# Side-chain replacements in a nanobody against a Thermococcus CpXC protein

The target is a CpXC domain-containing protein from Thermococcus sp. 21S7, and the sequence used here may be just one domain of it.

Target sequence: MSSSFVECKILSIKVPVKCLKCGNTFEVDAWIADEQTTEIKDMGPEVQRIIEYDGECPKCGNHLYFEIYSWEYPPGFLEEIEIDHKEGIDFT

Starting nanobody: QVQLVESGGGLVQAGGSLRLSCAASGSVSTLPSWGWYRQAPGKQRELVAAINSDGDIAYADSVKGRFTLSRDNAKNTVYLQMNSLKPEDTAVYYCNVVSIVNYWGQGTQVTVSS

This is the structural model for those sequences.
Amino acid sequence: MSSSFVECKILSIKVPVKCLKCGNTFEVDAWIADEQTTEIKDMGPEVQRIIEYDGECPKCGNHLYFEIYSWEYPPGFLEEIEIDHKEGIDFT
Amino acid sequence: QVQLVESGGGLVQAGGSLRLSCAASGSVSTLPSWGWYRQAPGKQRELVAAINSDGDIAYADSVKGRFTLSRDNAKNTVYLQMNSLKPEDTAVYYCNVVSIVNYWGQGTQVTVSS
């Protein structure tokens, strides 16, 4: 631990969505707001992430927001997605 | 709208083989993650094998060398070839597709008798 700062990779995930106001479908770049190991299981760590997006529909300007949880297990594999909250948007 | 249909389960003698299929109806997002899980009575559901969007495959230690996962993207189908089956492989096997939305099949029973 010789360095107090490590280059942070802002991980973004392309998420296909639909604007509920105008029906436009497009991809957004959602960001990882939090990340933690929830458990060490048989095939390695399970990592939970909070994935968020806050923006506007490019066609109509409608406010779009979501917060979802993801679990990665084993490393490199999506295990589960859970939608915590969404506004103005649906997933396609 | 995606529906997953598992097939290929059944009763088999120890040492035998079965091939499970999971077919997705409708369009899933590009390069989804697929998984096979199993659950025996009184036990927690466990991951058996998975394939990610990059095509990497992972197996639980208990099935390595005996089970082989494969994917046919043209048919939106994954397969689990199960060889050298043991009574402890007895479980309901579930197919799962994970992208931004979780899809689960109804499960297919695999029973391995001694």

The site centers on target residues Y73 to I81, a mostly strand-forming stretch where hydrophobic F77 and L78 precede acidic E79 and E80. At the start, the binder's CDR2 meets F77, its CDR3 lies along L78 to I81, and its framework residue L47 rests on target M43 and Y73. Positions are counted sequentially along each chain, without an antibody numbering scheme.

All structures and binding effects here are model predictions, and experiments might show something different. Each step makes one or more replacements in the parent, the best design up to that point.

Step 1. The binder changes A to V at position 50 and A to Y at position 58 in CDR2, and I to Q at position 100 in CDR3. Predicted affinity falls sharply. Both alanines lie against target F77 in the parent, while I100 meets target V15, I68 and F91. The model cannot place the variant reliably, so crowding at F77 and lost hydrophobic contact are only possible causes.

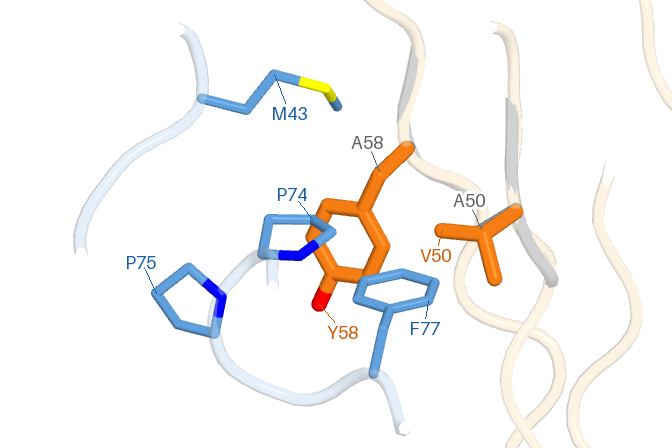
A to Y at position 58 and A to V at position 50, laid onto the parent's pose near target M43, P74 and F77, with old side chains gray, new ones orange and target residues blue. Only one of the repeated predictions is pictured each time, with dashes for its possible hydrogen bonds; the description keeps to bonds found in a majority of the models.

Step 2. With V to F at position 98 in CDR3, the design comes out behind in the prediction. The valine fits against target L78, E79 and E80. No dependable complex emerges with phenylalanine, whose ring may be too bulky to lie against this strand.

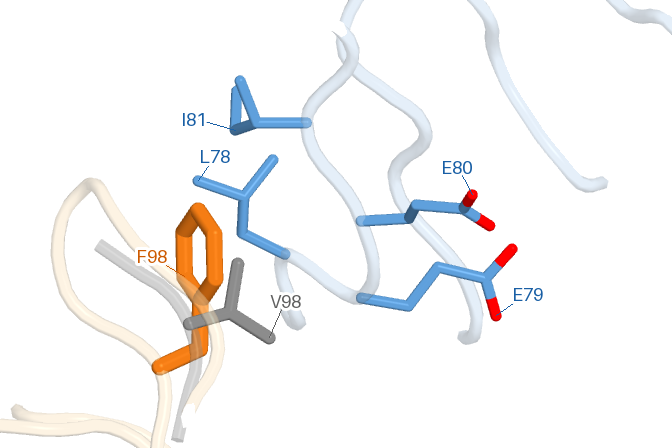
V to F at position 98, beside target L78 to I81.

Step 3. The replacements are S to N at position 33 in CDR1, with S to R at position 99 and N to F at position 102 in CDR3. This variant is less likely to bind, by the model. Binder N33 makes fuller contact with target L78, but R99, like the serine, only grazes L78 and I81. Binder F102 still meets target E80 while losing the hydrogen bond to the I81 backbone, perhaps with too little gained in return.

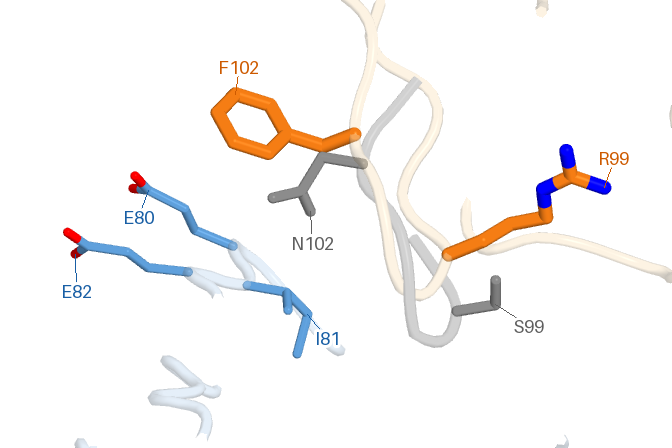
N to F at position 102 and S to R at position 99, near target E80, I81 and E82.

Step 4. This step combines D to M at position 56 in CDR2, S to W at position 99 and N to R at position 102. Predicted affinity rises, and the variant becomes the parent. Binder W99 covers target P16, L78 and I81, a hydrophobic surface that serine hardly reaches. Binder R102 trades the hydrogen bond to target I81 for one to the E79 backbone and a salt bridge with E80, while binder M56 stays peripheral. Elsewhere, binder S33 gains a hydrogen bond to the target's L78 backbone, and binder A60 meets target M43. Burying the tryptophan plausibly helps, though its share is not isolated.

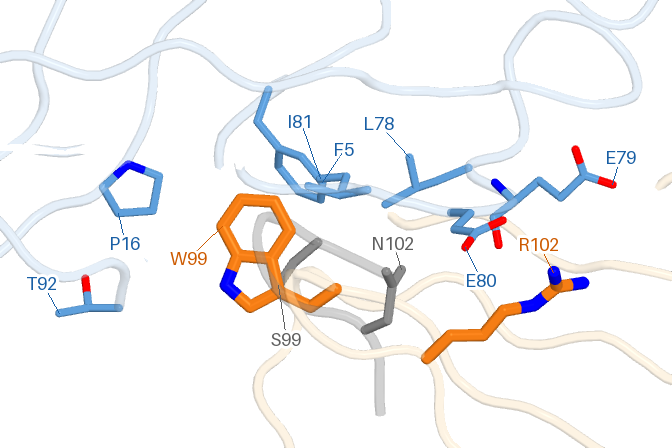
N to R at position 102 and S to W at position 99, with target P16 and L78 to I81.

Step 5. CDR2 receives I to A at position 51, N to D at position 52 and Y to P at position 59. The design comes out far behind in the prediction. In the parent, I51 and Y59 only brush the target, whereas N52 leans on target F77 and hydrogen-bonds to the G76 backbone. The variant's placement is uncertain, but aspartate lacks asparagine's side-chain donor, and the other replacements could disturb the nanobody's fold.

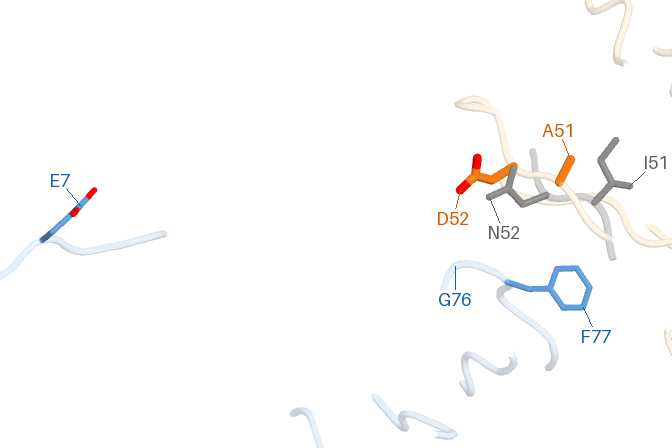
N to D at position 52 and I to A at position 51, near target G76 and F77.

Step 6. After I to Q at position 51, S to Y at position 53 and I to L at position 100, predicted affinity falls steeply. The two CDR2 positions have little or no target contact before or after. Binder I100 touches target I81, I83 and F91 in this parent, and leucine keeps only F91. Shape may therefore matter as well as hydrophobicity, although a polar residue at position 51 could also unsettle the binder.

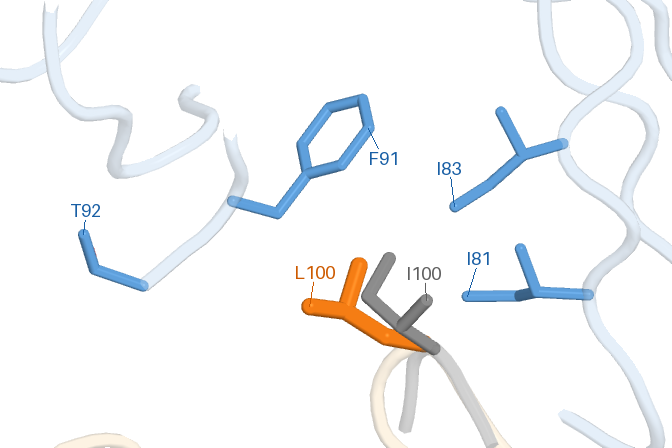
I to L at position 100, with target I81, I83 and F91.

Step 7. The binder takes L to Y at position 31 in CDR1, V to K at position 98 and R to N at position 102. By the model, it is much less likely to bind. The nanobody shifts, and its Y31 reaches target P16 and the T92 backbone while its W99 gains target I13 to V15. However, binder K98 loses target E79, the salt bridge to E80 disappears, and binder S33 lets go of target L78. The new contacts apparently cannot make up for a looser hold on the central strand.

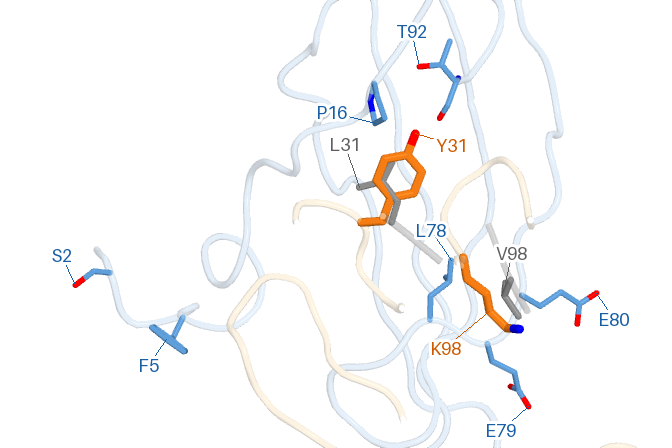
V to K at position 98 and L to Y at position 31, with target P16, L78 to E80 and T92.

Step 8. Here L to Y at position 31 accompanies S to T at position 33 and S to Q at position 53. The variant comes out ahead in the prediction, and all three carry forward. Binder T33 keeps serine's packing and backbone hydrogen bond with target L78 and adds contact with F77, plausibly through its extra methyl group. Binder W99 also picks up target V15. Positions 31 and 53 make no lasting contact, which points toward the threonine without proving it responsible.

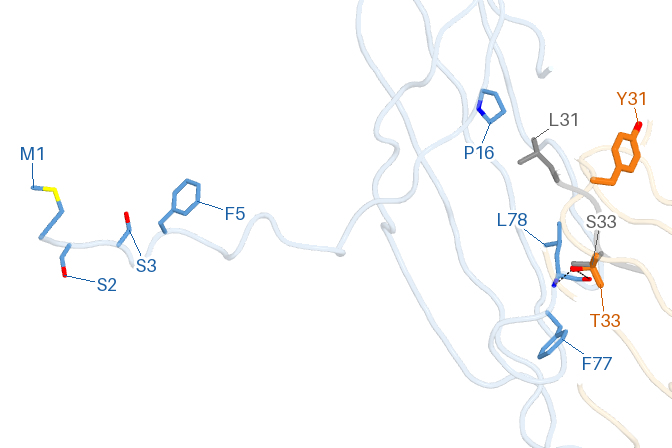
S to T at position 33 and L to Y at position 31, with target P16, F77 and L78.

Step 9. The only replacement is A to I at position 58, and predicted affinity falls by a wide margin. Isoleucine retains alanine's contacts with target P74 and F77 and adds M43. Meanwhile, binder L47 loses target M43, and binder T33 stops packing against target L78. The larger side chain seems to make its new contact at its neighbors' expense.

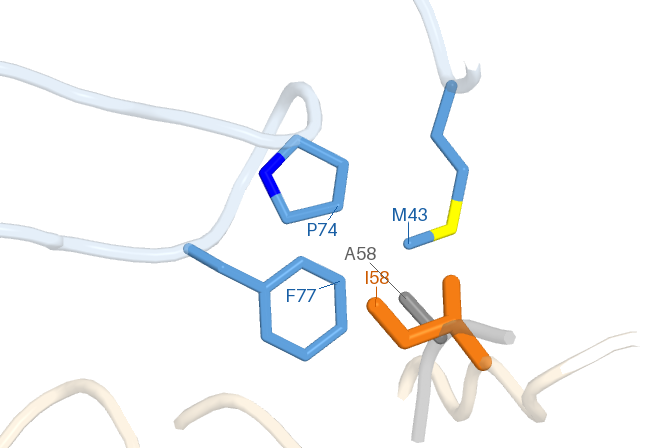
A to I at position 58, among target M43, P74 and F77.

Step 10. The replacements T to D at position 33, V to N at position 98 and W to R at position 99 leave the design far behind in the prediction. All three parent residues press against target L78, and W99 also hydrogen-bonds to the target's T92 backbone. The model finds no convincing arrangement for the variant. Surrounding a leucine with charged and polar groups is a likely cost.

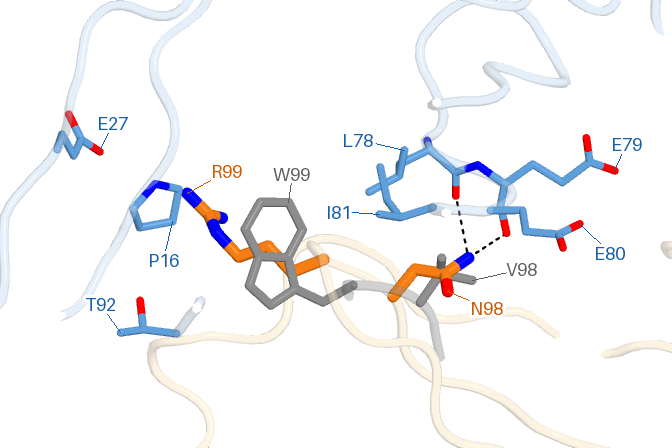
W to R at position 99 and V to N at position 98, with target P16, L78 to I81 and T92.

Step 11. CDR1 changes P to A at position 32. Predicted affinity rises, making this the new parent. The proline's contact with target L78 is lost, but neighboring binder Y31 now rests on target P16 and hydrogen-bonds to E27. Binder V98 gains target E80, while binder W99 loses target V15 and binder R102 loses its bond to the target's E79 backbone. Removing proline's backbone constraint may let the loop bring the tyrosine into place.

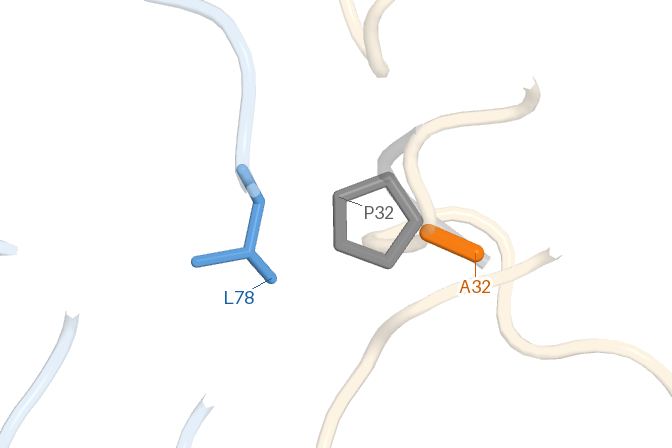
P to A at position 32, next to target L78.

Step 12. With R to S at position 102, predicted affinity is essentially unchanged, and the parent keeps its arginine. That side chain lies against target E80 and forms a salt bridge with it, whereas serine makes no stable contact. The bridge evidently adds little here, as often happens when pairing charges must give up favorable interactions with water.

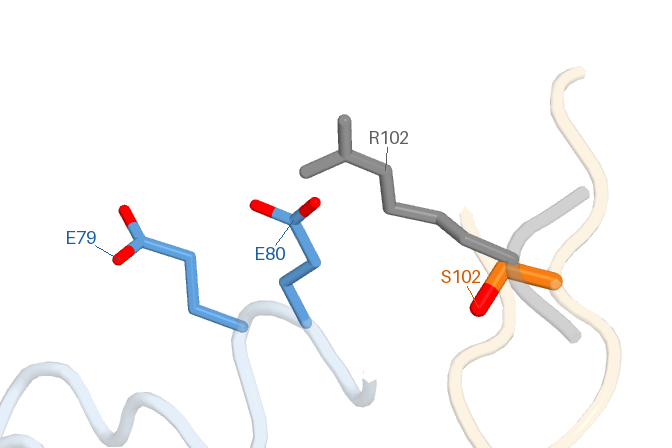
R to S at position 102, beside target E79 and E80.

Step 13. This variant carries A to F at position 50, N to V at position 52 and I to Y at position 100. It is far less likely to bind, by the model, and its docking is unresolved. Valine cannot reproduce the side-chain hydrogen bond to target G76. The aromatic rings may also overfill the spaces where alanine meets target F77 and isoleucine meets target I81, I83 and F91.

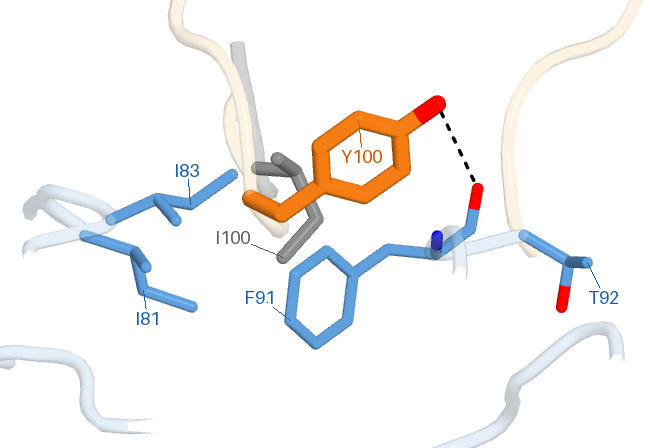
I to Y at position 100, with target I81, I83 and F91.

Step 14. The binder changes I to P at position 51, Y to S at position 59 and V to L at position 98. Predicted affinity falls greatly. Binder L98 exchanges target E79 for I81, and the nanobody moves, taking its Y31 from target P16 and E27 to I13 and K14. Positions 51 and 59 have at most marginal target contact, so any effect of theirs probably comes through the shape of CDR2.

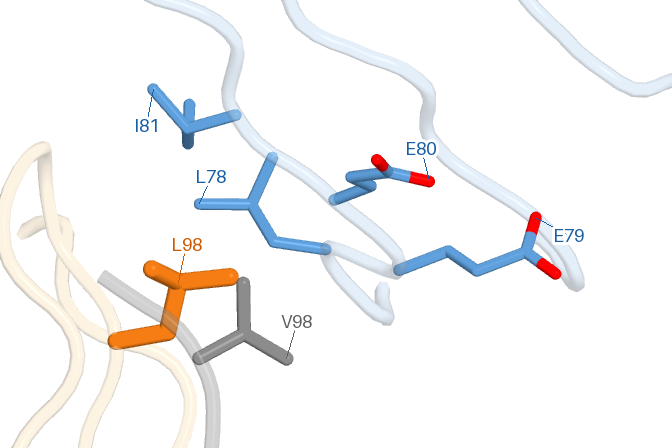
V to L at position 98, along target L78 to I81.

Step 15. Combining T to I at position 33, V to T at position 98 and R to S at position 102 puts the design far behind in the prediction, with no trustworthy complex to inspect. Since serine at position 102 is about neutral alone, suspicion falls on the other two. Isoleucine removes a hydroxyl near the target's L78 backbone, and threonine adds one where valine offers the strand a nonpolar surface.

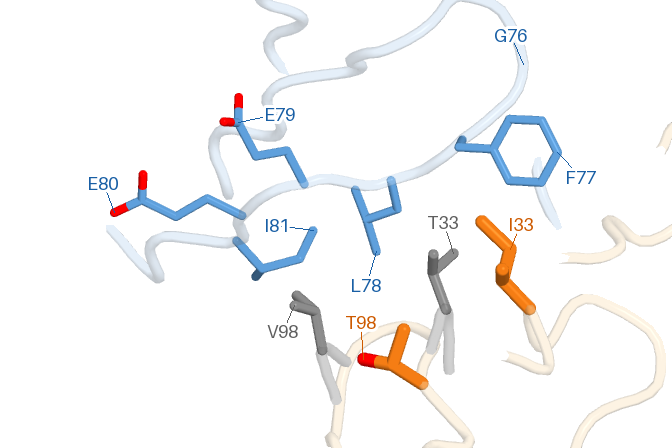
T to I at position 33 and V to T at position 98, along target G76 to I81.

Step 16. The replacements are Y to V at position 31, T to N at position 33 and N to Y at position 52. The model rates binding as much less likely. The parent residues hydrogen-bond to target E27, the L78 backbone and the G76 backbone, respectively. Each bond may be at risk, but the variant's structure is too uncertain to show which are lost.

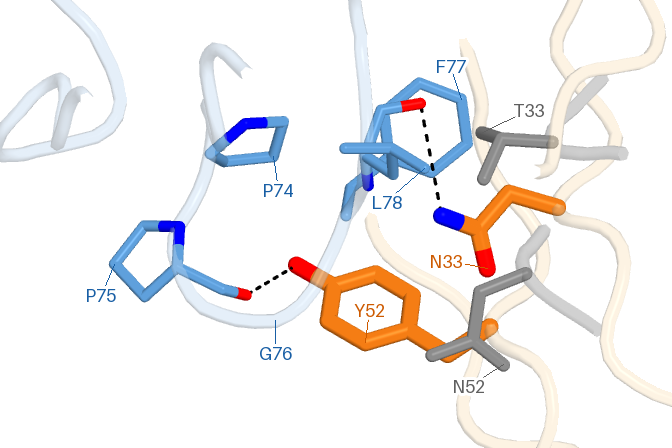
N to Y at position 52 and T to N at position 33, near target P74 to L78.

Step 17. With S to L at position 29 in CDR1, N to D at position 52 and R to P at position 102, predicted affinity falls sharply. Binder L29 makes closer contact with target T92. Binder D52 stays on target F77 but loses the G76 hydrogen bond. Binder P102 has no lasting contact, and V98 nearby loses target E79 and E80. Because the arginine is dispensable, the missing G76 bond or a CDR3 distorted by proline is a likelier cause than the lost salt bridge.

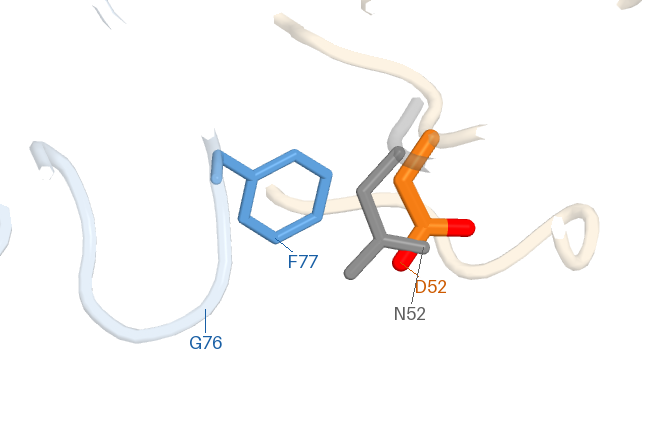
N to D at position 52, beside target G76 and F77.

Step 18. The binder takes M to Y at position 56, Y to R at position 59 and V to E at position 98. It comes out far behind in the prediction. Both CDR2 positions remain at the fringe. Binder E98 keeps valine's contacts and adds a hydrogen bond to the target's I81 backbone, while packing is lost between binder A60 and target M43 and between binder R102 and target E80. A negative charge against the target's E79 and E80 may cost more than the bond returns.

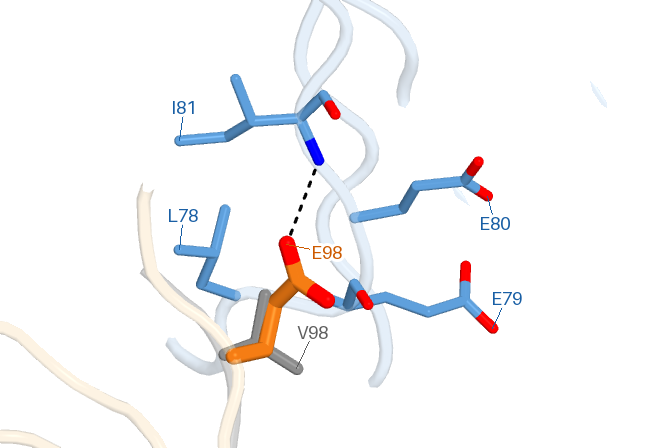
V to E at position 98, against target L78 to I81.

The best design is the parent from step 11, whose predicted affinity is far above that of the starting nanobody. It carries M56, W99 and R102 from step 4, Y31, T33 and Q53 from step 8, and A32 from step 11.

Final nanobody: QVQLVESGGGLVQAGGSLRLSCAASGSVSTYATWGWYRQAPGKQRELVAAINQDGMIAYADSVKGRFTLSRDNAKNTVYLQMNSLKPEDTAVYYCNVVWIVRYWGQGTQVTVSS

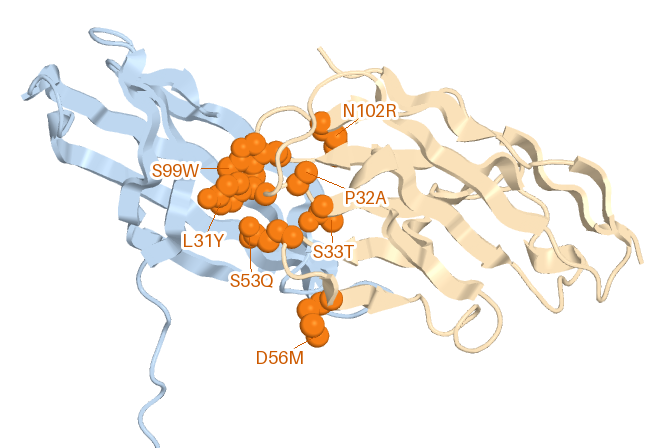
The whole final complex, with the target pale blue, the binder pale orange and side chains that differ from the start as orange spheres.

The predictions favor a binder that fits closely around target F77 and L78 and hydrogen-bonds to the nearby backbone. That means small side chains at binder A50 and A58, an amide at N52 for target G76, and a small hydroxyl-bearing residue at T33 for target L78. In CDR3 they favor compact, nonpolar V98, a large aromatic W99 over target P16, L78 and I81, and branched I100 against target I81, I83 and F91. Alanine is preferred to proline at binder position 32, apparently helping Y31 reach target P16 and E27, while framework L47 and A60 cover target M43. Binder position 102 accepts serine about as well as arginine.

The clearest thing to avoid is extra bulk at binder positions 58 and 98, where single replacements lower predicted affinity. Combined replacements argue, less directly, against charge or polarity at position 98, against replacing N52 or I100, and against proline at positions 51, 59 or 102. In these predictions, a new contact tends to pay off only when the hold on the target's central strand survives.